The target was glutaredoxin from Pseudomonadota.

Target sequence: MSNIIIYTSTFCPYCTMAKRLLDKKGAVYSEINVDAEPGLRQEMVLKTKRRTVPQIYIGDFHVGGFDDLYALEQQSRLDPLLTS

Starting minibinder sequence: SEIWNAMSPSDREVMRKLMRQLEEDRGDTAENFPEQLAKMSNGVLDLFVEAFLEQVRDHLSAKIYEMVKAYLERLAAEIERARQ

Here is the predicted structure of the unmutated complex.
Amino acid sequence: MSNIIIYTSTFCPYCTMAKRLLDKKGAVYSEINVDAEPGLRQEMVLKTKRRTVPQIYIGDFHVGGFDDLYALEQQSRLDPLLTS
Amino acid sequence: SEIWNAMSPSDREVMRKLMRQLEEDRGDTAENFPEQLAKMSNGVLDLFVEAFLEQVRDHLSAKIYEMVKAYLERLAAEIERARQ
Repeated sequence: MSNIIIYTSTFCPYCTMAKRLLDKKGAVYSEINVDAEPGLRQEMVLKTKRRTVPQIYIGDFHVGGFDDLYALEQQSRLDPLLTS
Repeated sequence: SEIWNAMSPSDREVMRKLMRQLEEDRGDTAENFPEQLAKMSNGVLDLFVEAFLEQVRDHLSAKIYEMVKAYLERLAAEIERARQ
């Protein structure tokens, strides 16, 4: 089972959408809310080179945001990643 | 904007914070909100409406929540119908 991480923020409908897609797939993920502690957003930016949320990792693979996750699902590529 | 005029100061603060967050995360604004929804596929649009309503449900007064819900559901239906 791949280790899944999602970076989120407060009042983030796109984060909710990403989490619901992962939940629908039965995936287990760790959530890091960048508003929960000072410095978490900067840490995310340094790691991902992106300022926006959500940001999703499946193992070492940086999926990107919701649009990227959804595109994988539409291409039937998400399930193989989740089970690898 | 009849919904905005009906909002209490508390309701307005909630909506202002949500719109600020969407702008920071996605570039969405109150002015371009219908256009941003129109760019979503029907599947994504349905997910967004559900996620948005979940985000605000416990933070808006019941009257305002129902007005926002009716607005978003009507807007989504109009967008989907235009694609027929």

All structures and binding outcomes here came from computational prediction, and none was measured.

Changing Q to M at position 21, in the binder's second helix, made little difference to predicted binding. The glutamine had hydrogen-bonded to target S9 and rested against F11. Methionine gave up the hydrogen bond and lay against target T10 and F11. Elsewhere, binder F52 and V56 reached target F11, while binder L18, L22 and R26 lost contacts, so gains and losses may have cancelled. The starting design remained the parent sequence, the base for further edits.

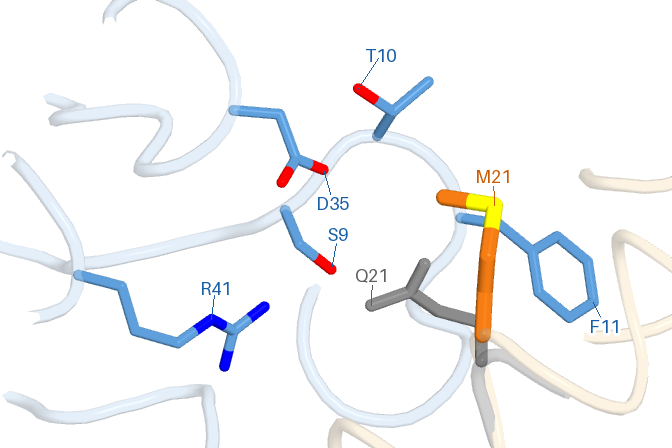
Q to M at position 21, with the old side chain gray, the new one orange, and target residues including S9, T10 and F11 blue. Dashes in these pictures mark polar contacts in a single prediction; some don't hold up in repeat predictions, and the text doesn't count them.

Predicted affinity after L to M at position 47, in the binder's fourth helix, turned out higher. Leucine had touched target M17, whereas methionine reached both M17 and F66, suggesting that a longer, flexible side chain suited this hydrophobic patch. Binder R26 also gained a hydrogen bond to target Y14, although binder D25, M40 and V44 lost contacts. This variant became the parent sequence.

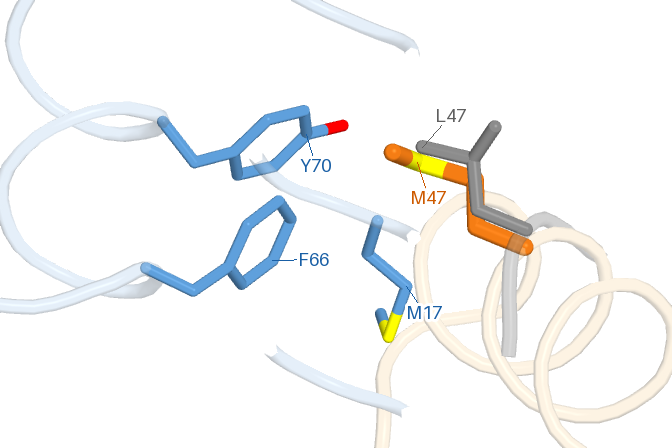
L to M at position 47, beside target M17, F66 and Y70.

When Q to N at position 21 and R to Q at position 26 were introduced together, modelled binding was essentially unchanged. Binder Q21 had only grazed the target in this parent, and N21 hydrogen-bonded to the backbone of target T10. Further along the second helix, Q26 stayed against target Y14 but traded arginine's hydrogen bond to Y14 and salt bridge with D67 for a hydrogen bond to the V53 backbone. The edits may have offset each other, and neither was kept.

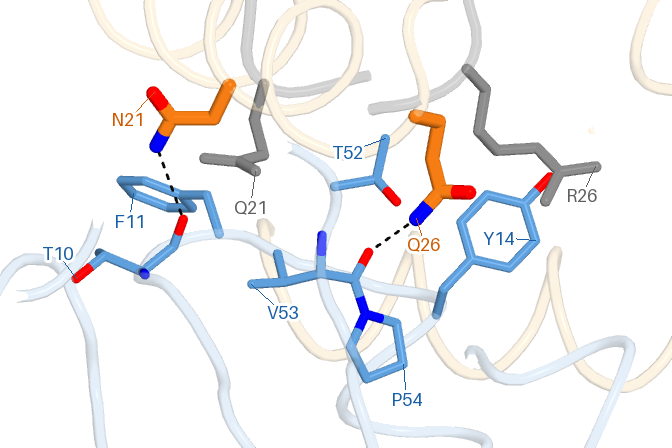
R to Q at position 26 and Q to N at position 21, with the old binder laid onto the new pose near target T10, Y14 and V53.

The variant with F to W at position 48 was predicted to bind about as well as the parent sequence. From the fourth helix, either ring covered target P13, Y14 and M17, so the site appeared to accommodate a larger aromatic. Binder D25 gained a hydrogen bond to target S9, but binder L18, L22 and R26 lost contacts. Phenylalanine was retained.

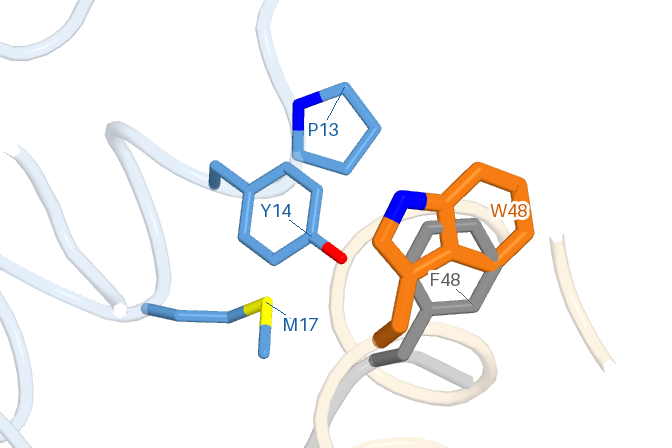
F to W at position 48, beside target P13, Y14 and M17.

Pairing D to N at position 25 with Q to L at position 55 gave a better predicted binder. In the second helix, D25 had only brushed target T52 and V53, while N25 hydrogen-bonded to target S9, R41 and the backbones of F11 and V53. In the fourth helix, L55 lost glutamine's hydrogen bonds to target C12 and T16 but stayed against F11, C12 and P13. Either the neutral amide's bonding or leucine's match to a nonpolar surface could have helped. Both edits were carried forward.

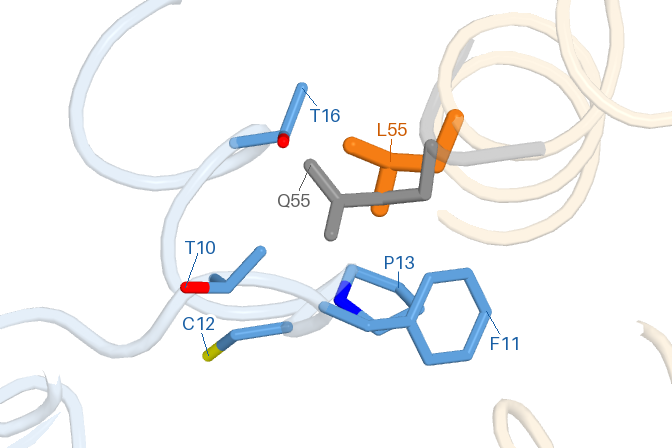
Q to L at position 55, beside target F11, C12, P13 and T16.

As a result of A to L at position 51 and E to D at position 54, much predicted affinity was lost. In the parent's fourth helix, A51 sat against target P13 and T16, and E54 formed a salt bridge with target R20. The variant could not be placed reliably on the target, so crowding by leucine and the shorter reach of aspartate were only possible explanations. Both edits were dropped.

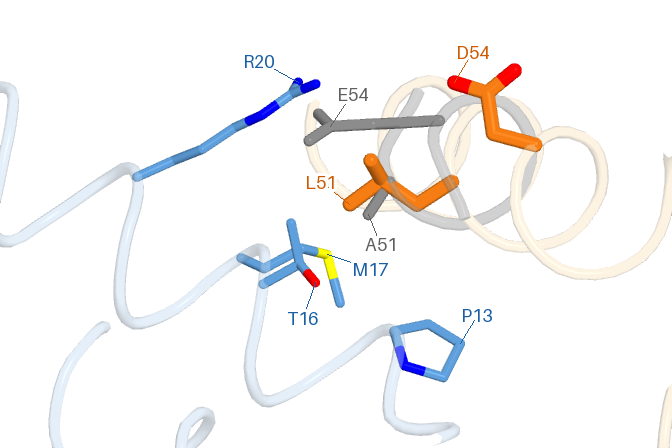
A to L at position 51 and E to D at position 54, with target P13, T16, M17 and R20.

Combining A to D at position 51 with F to Y at position 52 severely impaired predicted binding. Binder D51 left target P13, touched T16 and M17, and paired with R20, which lost its salt bridge to binder E54. Binder Y52 kept phenylalanine's contact with target P13 but not with F11. Either edit could have contributed, and the parent sequence stood.

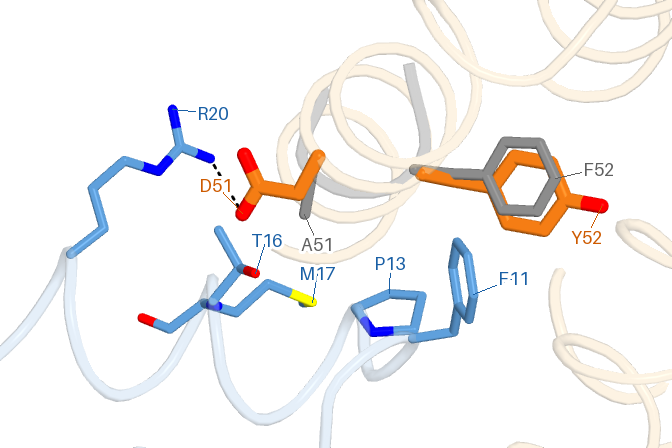
A to D at position 51 and F to Y at position 52, near target F11, P13, T16 and R20.

Computed affinity following A to D at position 51 alone also turned out far lower. Aspartate again lost the contact with target P13 and took target R20 from binder E54. The penalty therefore did not require the tyrosine, and it suggested that a new salt bridge could not pay for putting a larger, charged group in a tight space. Alanine stayed.

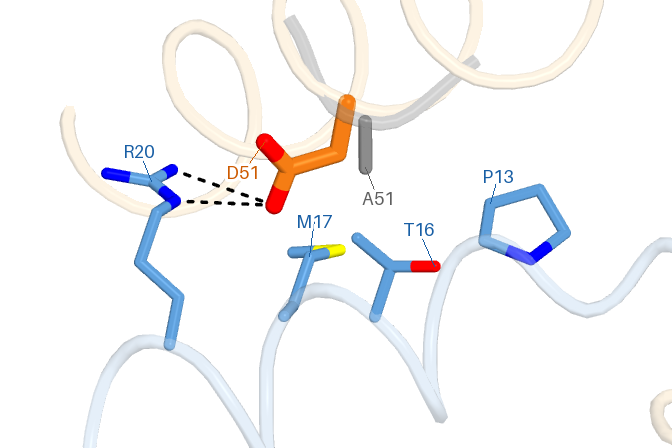
A to D at position 51, beside target P13, T16, M17 and R20.

When D to L at position 28 and D to N at position 58 were introduced, predicted binding improved. Neither position, in a loop and the fourth helix respectively, held a steady target contact before or after, so direct contacts did not explain the result. Elsewhere, binder V14, L18 and Q21 gained contacts with target F11, P13 and C12, respectively. Removing negative charge may have helped indirectly. Both edits entered the parent sequence.

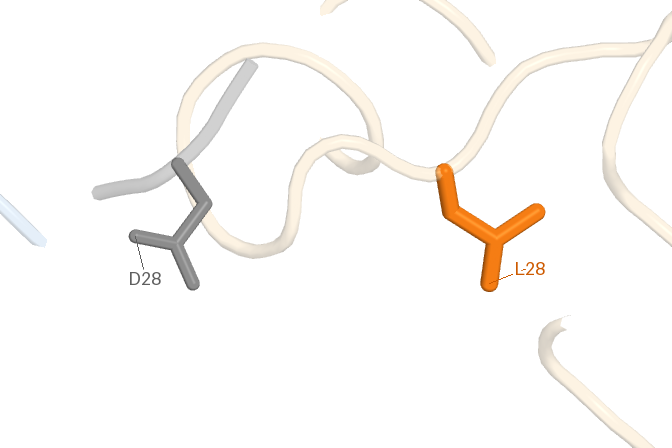
D to L at position 28, with the old binder laid onto the new pose and no target residue near enough to draw.

The variant with R to P at position 26 and A to G at position 51 was predicted to bind far worse. In this parent, R26 hydrogen-bonded to target Y14 and paired with D67, whereas proline merely rested on Y14. Binder A51 had touched target P13, T16 and M17, but glycine scarcely reached the target. Both replacements also tend to destabilize helices, so the loss could not be assigned to either. Neither was kept.

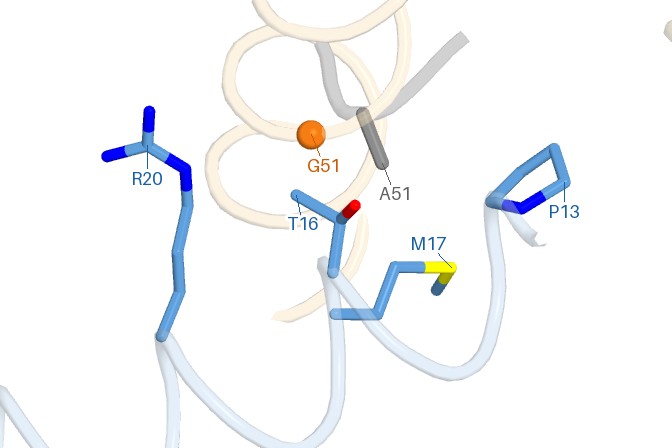
A to G at position 51, with target P13, T16, M17 and R20.

The edit F to I at position 48 gave a much worse predicted binder. Isoleucine still met target Y14 and M17 but no longer reached P13. Since tryptophan had been tolerated, a broad aromatic face probably filled this site better than a shorter, branched side chain. The parent sequence was unchanged.

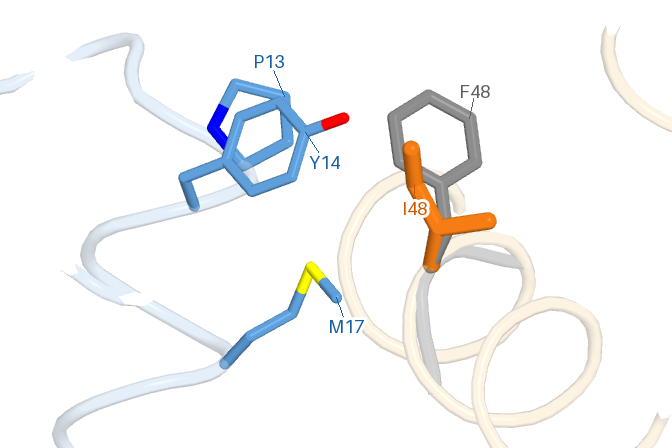
F to I at position 48, beside target P13, Y14 and M17.

As a result of A to H at position 51, modelled affinity fell sharply. Histidine lay against target T16, M17 and R20 without alanine's contact to P13, and binder E50 lost its salt bridge with target R20. The ring was probably too bulky for the spot, and the edit was discarded.

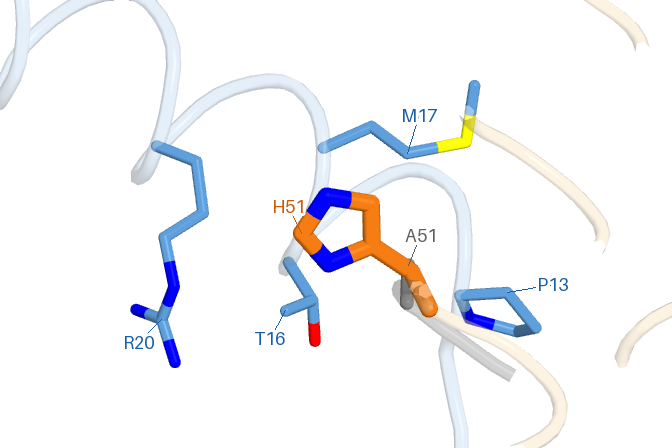
A to H at position 51, beside target P13, T16, M17 and R20.

Together, R to K at position 26 and M to A at position 40 impaired predicted binding. Lysine preserved the packing against target Y14 and the salt bridge with D67, but not the hydrogen bond to Y14. In a binder loop, alanine removed methionine's faint contact with that same tyrosine. Looser engagement of target Y14 through either edit may have been responsible, and both were set aside.

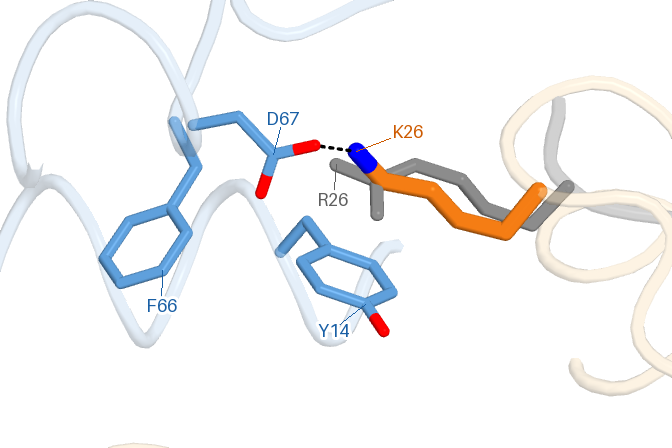
R to K at position 26, near target Y14, F66 and D67.

Expected affinity after N to L at position 25 turned out lower. Asparagine had touched target T52 and hydrogen-bonded to the V53 backbone. Leucine touched target T52 and Y14 but lost that bond, suggesting that extra nonpolar contact was a poor substitute for a polar partner to this target loop. Asparagine was retained.

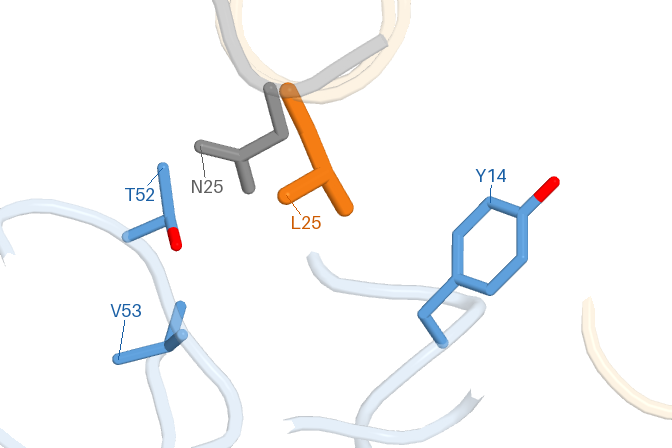
N to L at position 25, beside target Y14, T52 and V53.

When Q to N at position 21 was introduced on its own, predicted binding improved. Asparagine kept glutamine's contacts with target F11 and C12 and added hydrogen bonds to S9 and the F11 backbone. The shorter amide seemed better placed against this loop. Its earlier neutral result had come in a different parent and alongside R to Q at position 26, either of which could have hidden a benefit. The edit was kept.

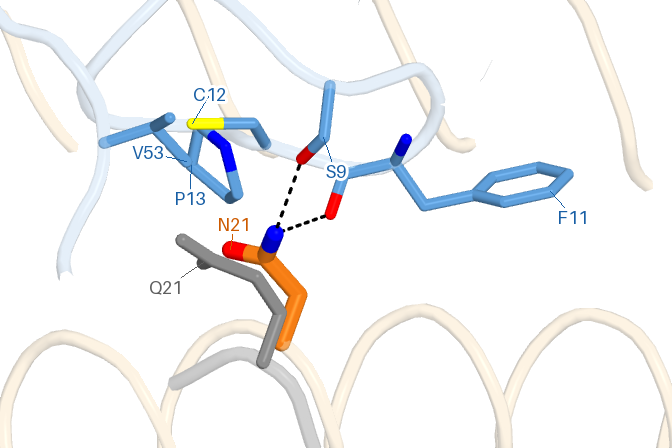
Q to N at position 21, beside target S9, F11 and C12.

The variant with G to S at position 43 and A to R at position 51 was predicted to bind far worse. Binder position 43 only skimmed target Y70 with either residue. Where alanine had touched target T16, arginine spread across T16, M17 and R20, bringing like charges together, and binder E50 and E54 lost their salt bridges with target R20. Arginine was the likelier cause, though it was not tested alone. Neither edit was kept.

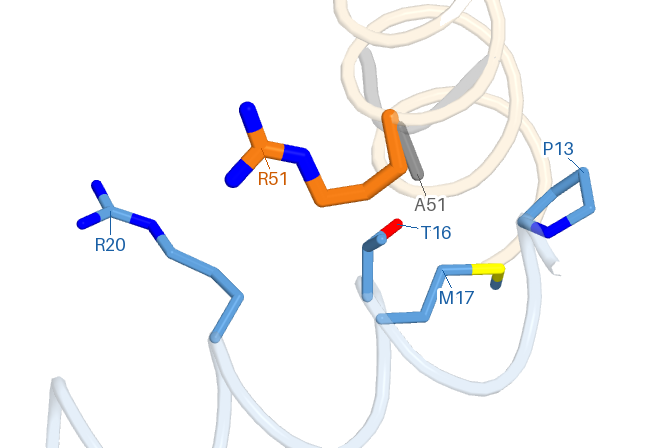
A to R at position 51, beside target P13, T16, M17 and R20.

The best design overall carried N21, N25, L28, M47, L55 and N58 as its changes. It was predicted to bind far better than the start, with a confidently modelled interface.

Final sequence: SEIWNAMSPSDREVMRKLMRNLEENRGLTAENFPEQLAKMSNGVLDMFVEAFLELVRNHLSAKIYEMVKAYLERLAAEIERARQ

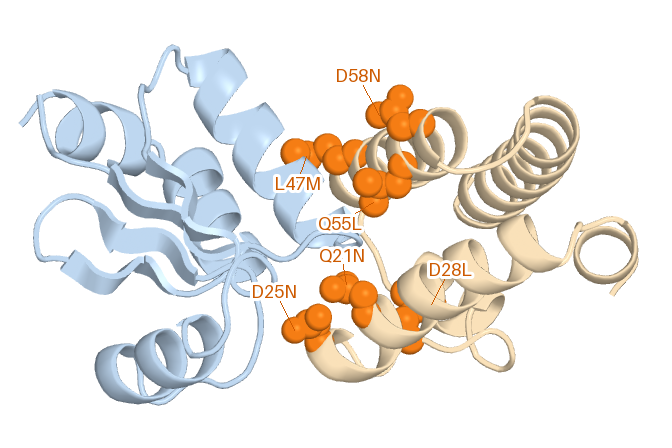
The whole final complex, with the target pale blue, the binder pale orange and the side chains that differ from the start as orange spheres.

The predictions favored a binder that covered target F11, P13, Y14 and M17 with hydrophobic side chains from two helices. These included L18 and L22, an aromatic at position 48, and methionine at position 47, which extended to target F66 and Y70. Short, neutral amides at binder positions 21 and 25 suited the target loops around S9 and V53. Leucine at 55 and the replacement of aspartates at 28 and 58 were favored only within paired edits.

Charged binder residues completed the modelled interface, with R26 pairing with target D67, and E50 and E54 with target R20, although no variant isolated their value. The predictions argued against isoleucine at 48, leucine at 25 and, most consistently, replacing alanine at 51. Aspartate and histidine there each sharply lowered predicted binding alone, and pairs containing leucine, glycine or arginine also fared far worse. That position appeared to need a small, helix-forming side chain that sat close to target T16 and left target R20 free for the binder's glutamates.